Nanobody design review for chlamydial HPr

A helical leucine sat at the centre of the modelled binding site on the target, the phosphocarrier protein HPr from Chlamydiia.

Target sequence: MKENSNQKKTCPSQARAYFVVQNDRGIHTRPATEIVRLASQFKCDLRLNYRKIEVNARSILGILMLEAGKGARILVKAKGDDAEEAILAMKKLASEQFHIKY

Starting nanobody: QVQLQESGGGLVMTGGSLRLSCAVSGRTLDRSIHAWFRQAPGKEREFVSGMDLSDGSTYSADSVKDRFTISRDKTKNTVYLQMNSLKPEDTAVYYCAAEQEYWNPSLGRYVIDLYWGQGTQVTVSS

In silico complex, binder last:
């Protein structure tokens, strides 16, 4: 009956998840630099989405344009063979407050 | 090499208007973002307004979004910031910034370079 499976035909991998900005000063230049550094470790296309703005995770100016403050829910979207790994890494980085010590 | 030159700053009264210009020299930029930032004395540099040149999308900080407008003149390779209804808290040095995206075959991905202008002073008096 049902024979139409598109799962394998829709590769490469895609993944998405949210993280919440925990940094008191939000995503300013230092967290933005850490995001770009992480994104550079992967080959997949990485996007960040916040309040109808979607930007390249490798763009410092793009990330700053989000104006994501403490508590902002950021959607991370990844497309490529290493998409799942990139999403997990980004969530981990956010949970560590982008390596910013206060 | 990409170079950015701001102009159009100055002294203006509260409620007045100014238009800042950012002339881009060197390479023609595509797949890039242009943005304006500002820095008041004793404060960190903050985002004001930006444009994604790939699709013309514009974004502005909440504090200025209904007063400031970013635009571009492709023929002059220049980005503008129209500043209306100026307030004393808008007093700052305004910086133009741009990113140039290009393909790096050694890395197998796009790489982004970031450039800043020298800044132009805007002073809003009561």

All structures and outcomes here were computed rather than measured, with each mutation's effect inferred from the predicted interface. Numbering runs sequentially along each chain and follows no antibody scheme.

At the start, target Leu61 lay against binder Ile33, Phe37, Ala97, Glu99 and Leu114, and target Met65 against binder Ile33, Phe47 and Tyr59. All mutations were in the binder, and each mutant was made from and compared with the best design so far, the incumbent.

Mutant 1. Glu99Phe with Arg109Met brought a large predicted loss in complex formation. In CDR3, Glu99 had hydrogen-bonded to target Ser59 and the backbone of target Ile60 and Leu61, while Arg109 sat near the like charge of target Arg58. The mutant could not be placed reliably, but phenylalanine adds bulk and cannot make those bonds, a possible cause.

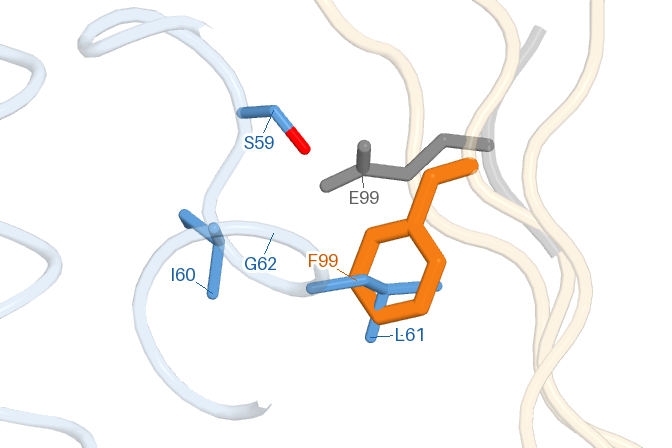
Glu99Phe laid onto the earlier pose, with the old side chain gray, the new one orange, and target Ser59, Ile60, Leu61 and Gly62 blue. These views use one predicted model apiece and draw its polar contacts as dashes; the text follows the consensus of the predictions, so the two can differ.

Mutant 2. Val111Glu was predicted to bind far more tightly and became the incumbent. Neither side chain at this CDR3 position held a steady target contact, so the effect was presumably indirect. Binder Ala35 now met target Leu61, binder Glu44 formed a salt bridge with target Arg30, and binder Phe47 traded packing on target Met65 and Glu67 for a backbone hydrogen bond to target Thr29.

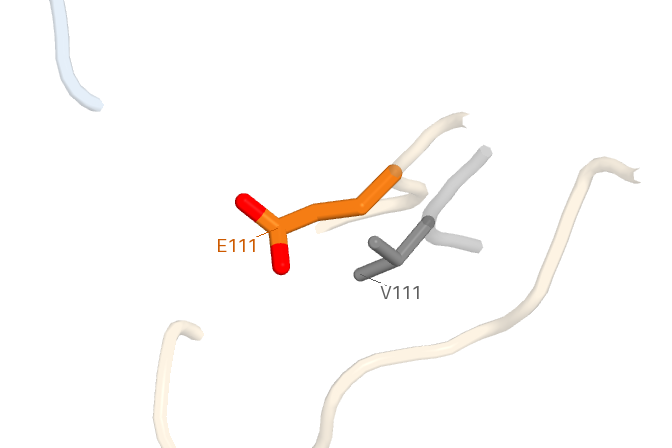
Val111Glu, with the old binder laid onto the new pose and no target residue near enough to draw.

Mutant 3. The combination of Gly50Tyr, Asp52Glu, Tyr110Ala and Leu114Phe was expected to bind much less strongly. Binder Tyr50 gained packing on target Met65, as did binder Phe114 on target Ile60 and Leu61. However, binder positions 52 and 110 shed faint contacts, and binder Tyr59 left target Leu64. The new rings may have disturbed the fit, but no mutation could be singled out.

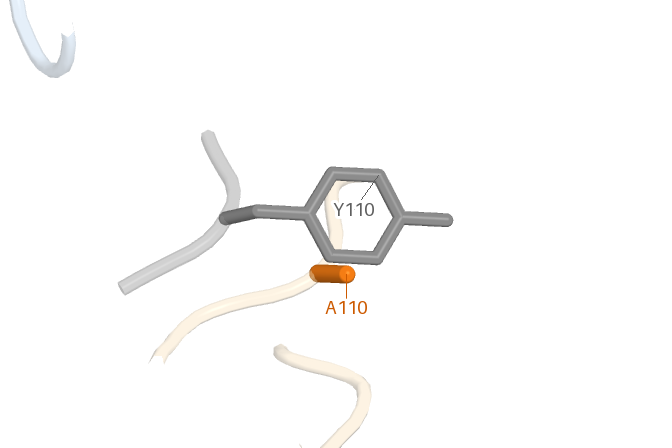
Tyr110Ala, with the old binder laid onto the new pose and no target residue in range.

Mutant 4. For Ser106Glu with Ile112Val, the predicted binding outcome was a wash, and the incumbent stayed. CDR3 position 106 had no steady contact either way. Binder Val112 lay against target Asn56, Arg58 and Ser59 as isoleucine had, suggesting that a slightly smaller branched side chain sufficed.

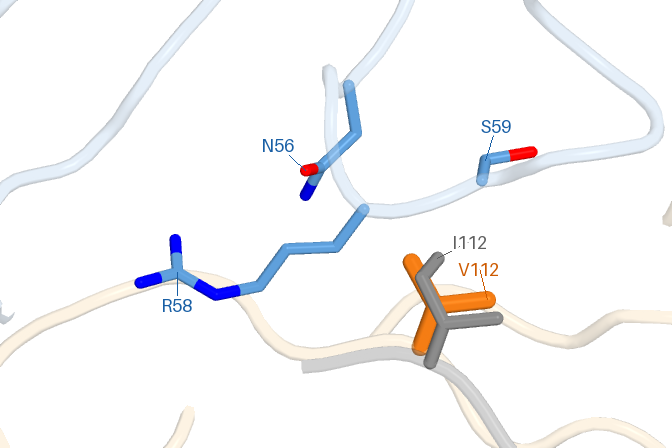
Ile112Val beside target Asn56, Arg58 and Ser59.

Mutant 5. His34Asn, in CDR1, greatly weakened predicted binding. The histidine had only grazed target Leu61, and asparagine made no steady contact, too small a difference to explain the result. Binder Phe47 also lost its backbone bond to target Thr29, so the histidine may have supported the shape of the binding face.

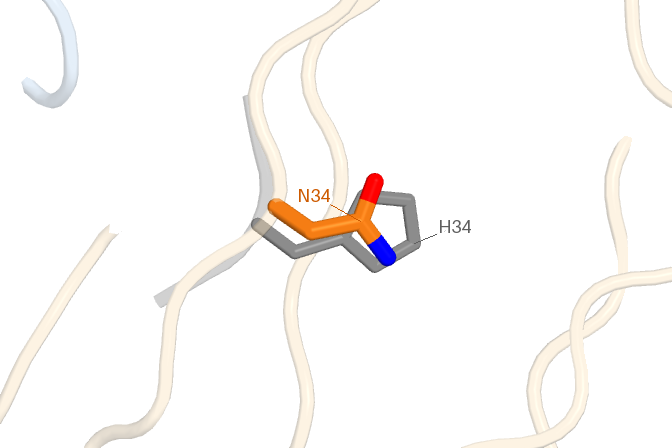
His34Asn, with no target residue close enough to show.

Mutant 6. The computed consequence of Glu101Leu with Leu114Met was a large loss in binding. In CDR3, Glu101 had made a salt bridge with target Arg47 and a hydrogen bond with target Asn56, while Leu114 brushed target Ile60. No dependable pose emerged. Leucine cannot supply those polar interactions, though the methionine may also have mattered.

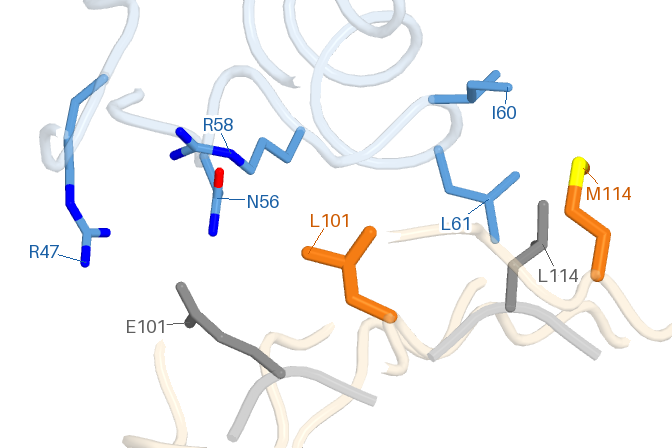
Leu114Met and Glu101Leu with target Arg47, Asn56, Arg58, Ile60 and Leu61.

Mutant 7. His34Phe with Glu99Gly was modelled as far looser than the incumbent. The complex was too uncertain to read. Glycine removed the binder carboxylate that bonded to target Ser59, Ile60 and Leu61, but binder His34 had already proved sensitive, so either mutation could have contributed.

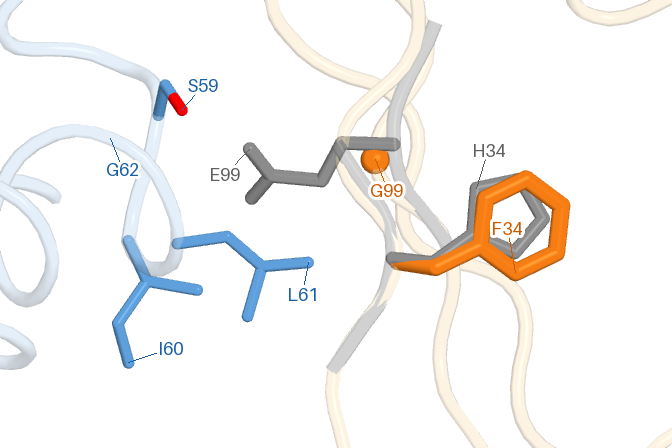
Glu99Gly and His34Phe laid onto the earlier pose, near target Ser59 through Gly62.

Mutant 8. The Ser57Lys and Tyr59Asn mutant was predicted to bind more strongly, and both CDR2 mutations were carried forward. Binder Lys57 rested on target Ile53, whereas serine had only skimmed target Met65. Binder Asn59 kept the tyrosine's contacts with target Met65 and Glu67 and replaced packing on target Leu64 with a hydrogen bond to its backbone. The longer reach, the new bond or both may have helped.

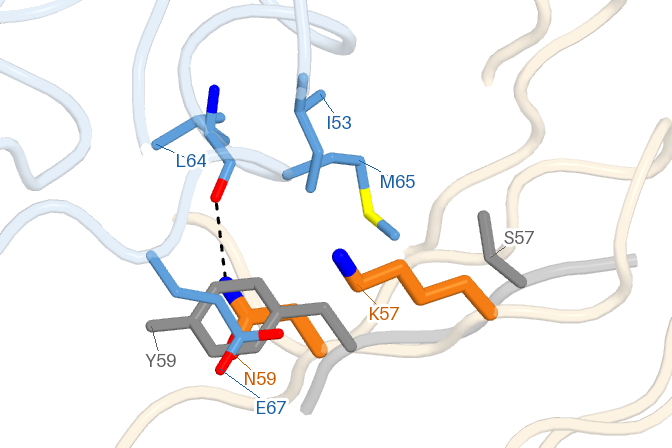
Tyr59Asn and Ser57Lys with target Ile53, Leu64, Met65 and Glu67.

Mutant 9. Against the new incumbent, Glu99Gly with Ile112Val gave a large predicted loss. No reliable placement was found. Since valine had been tolerated beside target Asn56, Arg58 and Ser59, losing the hydrogen bonds of binder Glu99 seemed the likelier cause in this background.

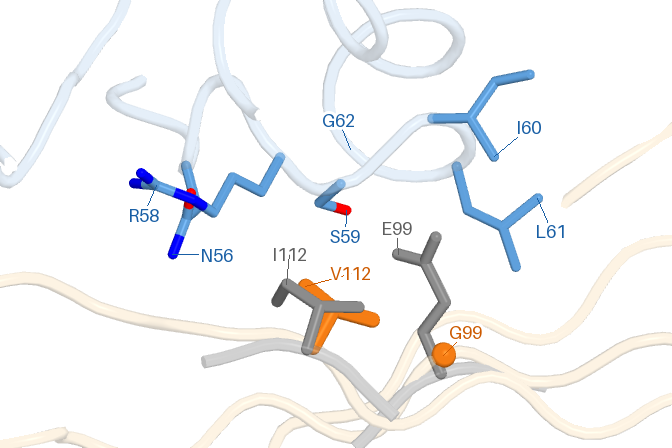
Glu99Gly and Ile112Val laid onto the earlier pose, with target Asn56 and Arg58 through Gly62.

Mutant 10. Lys57Gly with Glu99Gly sharply weakened modelled binding. The mutations removed the side chains that met target Ile53 and target Ser59 through Leu61, leaving the pose uncertain. The glycines may also have made CDR2 and CDR3 more flexible.

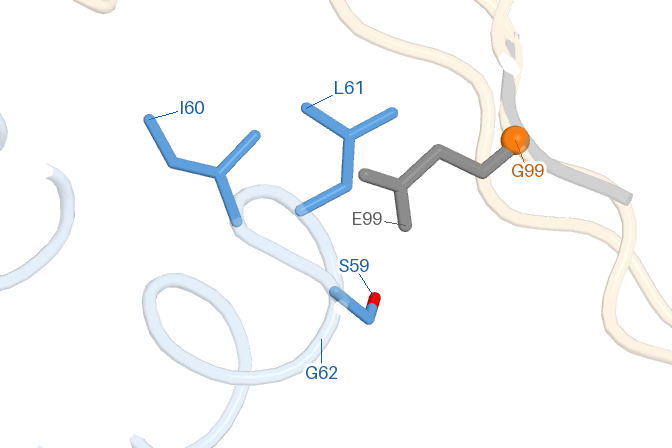
Glu99Gly laid onto the earlier pose, beside target Ser59 through Gly62.

Mutant 11. Glu99Trp caused a large predicted loss in complex formation. The glutamate's hydrogen bonds disappeared and the binder took a different pose, with tryptophan against target Thr29, Thr33, Ile60 and Leu64 and hydrogen-bonded to Thr33. A carboxylate suits the free backbone amides at the start of a helix, and the bulky indole probably could not fit in its place.

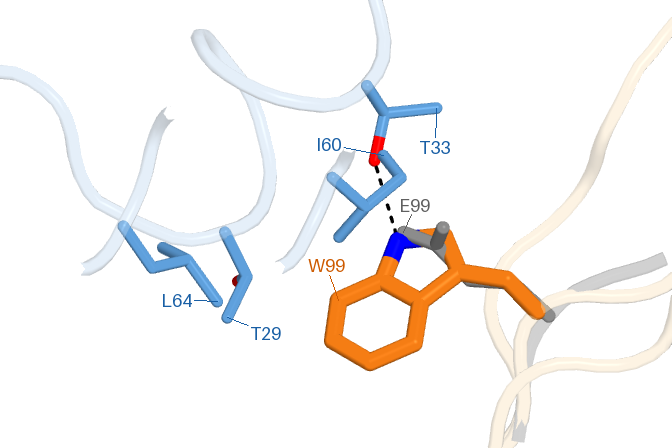
Glu99Trp, with the old binder laid onto the new pose, among target Thr29, Thr33, Ile60 and Leu64.

Mutant 12. Ala35Thr, Met51Phe, Glu99Val and Glu101Asn together were computed to bind far more loosely. Binder Ala35 had lain against target Leu61, and binder Met51 had grazed target Met65. The mutant also gave up the carboxylates facing target Ser59 and Arg47. Without a trustworthy pose, and with so much changed, the cause remained open.

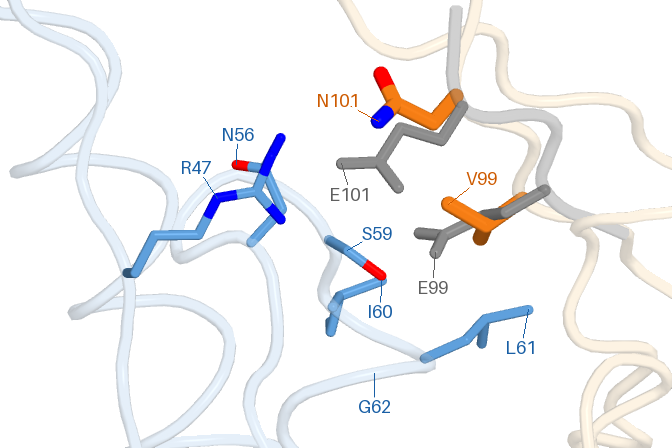
Glu99Val and Glu101Asn laid onto the earlier pose, with target Arg47, Asn56 and Ser59 through Gly62.

Mutant 13. The Arg109Tyr mutant was expected to bind much less strongly. Tyrosine still met target Lys43 and Arg58, but lost the arginine's hydrogen bond to the Lys43 backbone and its contact with target Asp45. Binder Asn59 also lost its bond to target Leu64, although binder Phe47 and Lys57 gained contacts. Arginine's reach and hydrogen bonding apparently outweighed any repulsion from target Arg58.

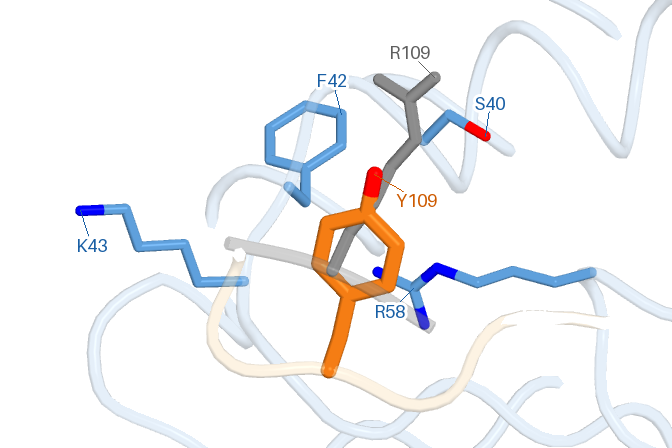
Arg109Tyr, with the old binder laid onto the new pose, near target Ser40, Phe42, Lys43 and Arg58.

Mutant 14. Tyr110Arg with Ile112Gln came out about level in predicted binding and was not kept. Binder position 110 lost a backbone hydrogen bond to target Asn56, and binder Gln112 retained only target Arg58 and Ser59. Binder Glu101 lost its bonds to target Arg47 and Asn56. New packing may have compensated, with binder Phe47 on target Met65 and Glu67 and binder Asn59 on target Ile53.

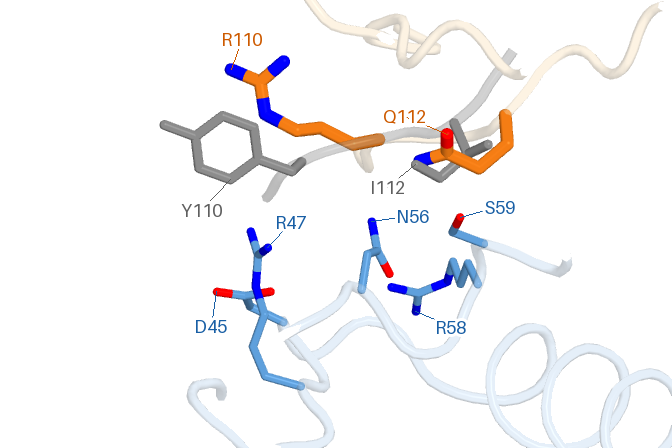
Ile112Gln and Tyr110Arg with target Asp45, Arg47, Asn56, Arg58 and Ser59.

Mutant 15. Ala35Pro with Glu99Leu severely weakened computed binding. Both original residues had touched target Leu61, and the mutant had no credible placement. Proline may have distorted the binder's backbone, while leucine kept bulk near target Ser59 without the glutamate's hydrogen bonds.

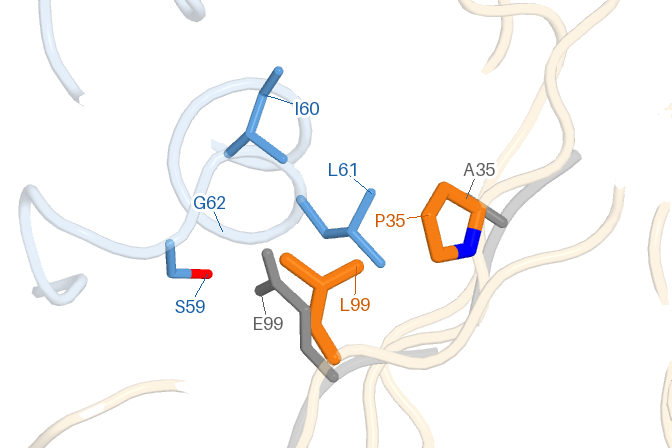
Glu99Leu and Ala35Pro laid onto the earlier pose, beside target Ser59 through Gly62.

Mutant 16. Thr58Asp made no clear difference to predicted complex formation, and the incumbent stood. This peripheral CDR2 residue exchanged faint contact with target Met65 and Glu67 for faint contact with target Ile53. Contacts gained by binder Phe47 and Lys57 may have balanced those lost by binder Asn59 and Arg109.

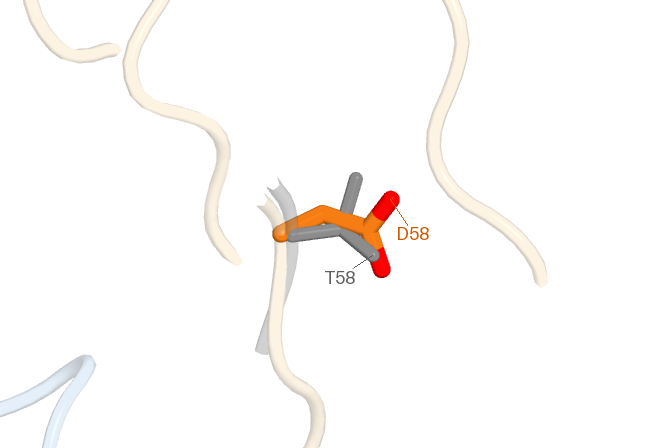
Thr58Asp, with the old binder laid onto the new pose and no target residue near enough to draw.

Mutant 17. Leu29Asn, Asp52Leu, Glu99Gly and Leu114Thr together were predicted to bind more tightly, and this mutant became the incumbent. Binder Leu52 packed against target Met65, a hydrophobic partner that aspartate had scarcely reached. Binder Thr114 stayed on target Leu61, and binder position 29 still had no steady contact. Binder Gly99 lost the glutamate's hydrogen bonds, and binder Ile33 and Ala35 left target Leu61. Meanwhile, binder Phe47 gained target Met65 and Glu67, and binder Lys57 bonded to the backbone of target Lys52. Every earlier mutant containing Glu99Gly had fared far worse, so better packing around target Met65 may have offset the missing bonds, though no mutation was isolated.

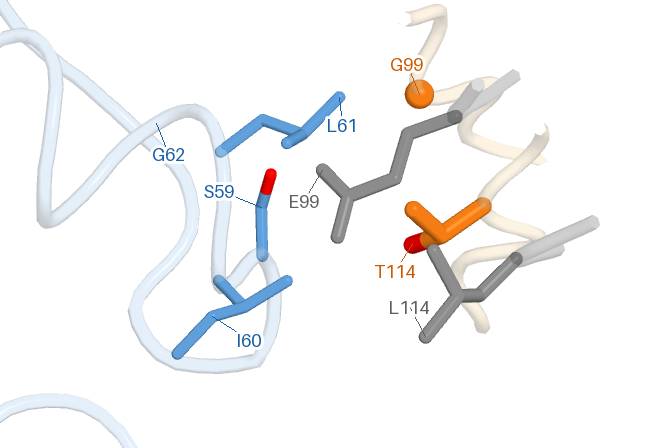
Glu99Gly and Leu114Thr with target Ser59, Ile60, Leu61 and Gly62.

Mutant 18. The Gly50Leu and Asn59Leu mutant was modelled as binding much less strongly. In CDR2, Gly50 had lightly touched target Met65, while Asn59 had packed against that methionine and bonded to its backbone. The new pose was unreliable, leaving crowding and the lost hydrogen bond as plausible explanations.

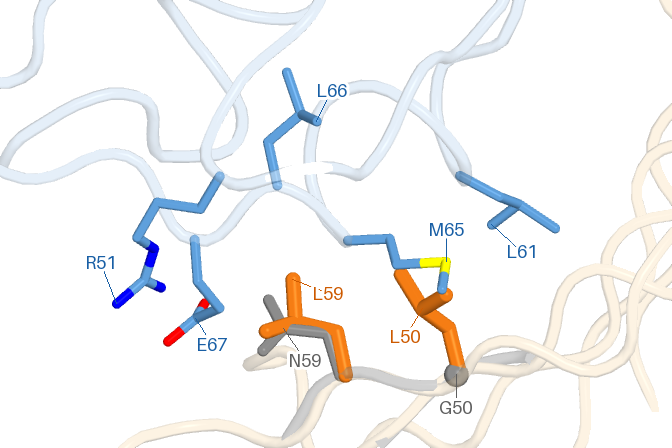
Asn59Leu and Gly50Leu laid onto the earlier pose, with target Arg51, Leu61, Met65, Leu66 and Glu67.

Mutant 19. For Leu52Phe with Tyr110His, the predicted binding outcome was a loss. Binder Phe52 kept target Met65 and added target Ile53 and Val55, while binder His110, like the tyrosine, made only glancing contacts. Despite some gains elsewhere, binder Lys57 lost its bond to target Lys52 and binder Thr114 left target Leu61. The larger ring at binder position 52 may have shifted the fit, but the histidine could not be ruled out.

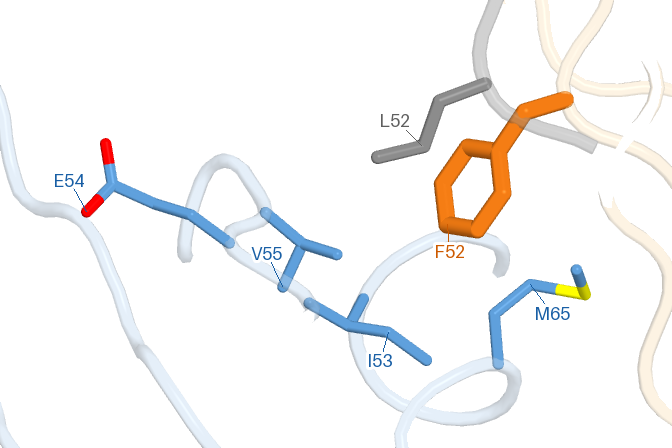
Leu52Phe beside target Ile53, Glu54, Val55 and Met65.

The best design overall was mutant 17, carrying Leu29Asn, Asp52Leu, Ser57Lys, Tyr59Asn, Glu99Gly, Val111Glu and Leu114Thr. Its interface was modelled with confidence, and its predicted binding was far better than that of the starting nanobody.

Final sequence: QVQLQESGGGLVMTGGSLRLSCAVSGRTNDRSIHAWFRQAPGKEREFVSGMLLSDGKTNSADSVKDRFTISRDKTKNTVYLQMNSLKPEDTAVYYCAAGQEYWNPSLGRYEIDTYWGQGTQVTVSS

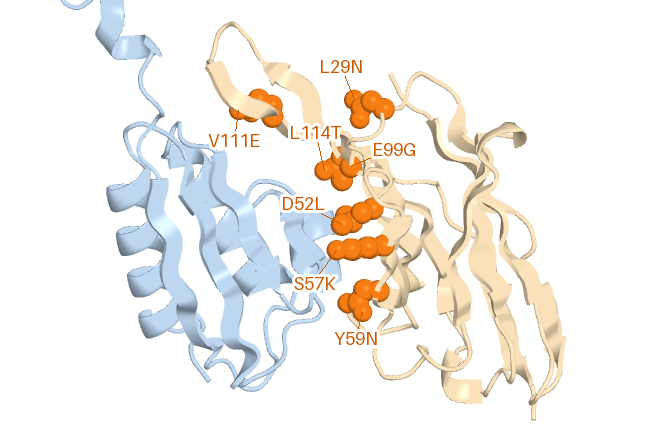
The final complex, with the target pale blue, the binder pale orange and side chains that differ from the start as orange spheres.

The predictions favored a binder that covered target Leu61, Leu64 and Met65 with a largely nonpolar surface, here binder Phe37, Phe47, Leu52, Ala97, Thr114 and Trp116. Around it they favored hydrogen-bond donors able to reach the target's backbone, namely binder Lys57, Asn59 and Arg109. Acidic binder Glu44 and Glu101 paired with target Arg25 and Arg47, and binder position 112 accepted isoleucine, valine or glutamine beside target Arg58 and Ser59. Glutamate at binder position 111 was the only gain traced to a single mutation, despite making no steady contact.

The predictions disfavored large or hydrophobic residues at binder position 99. Glutamate suited that spot, and glycine was favored only alongside Leu29Asn, Asp52Leu and Leu114Thr. They also went against replacing binder His34 or Arg109 and, on the weaker evidence of combined mutations, against enlarging binder Gly50 or Leu52 or removing the charge of binder Glu101.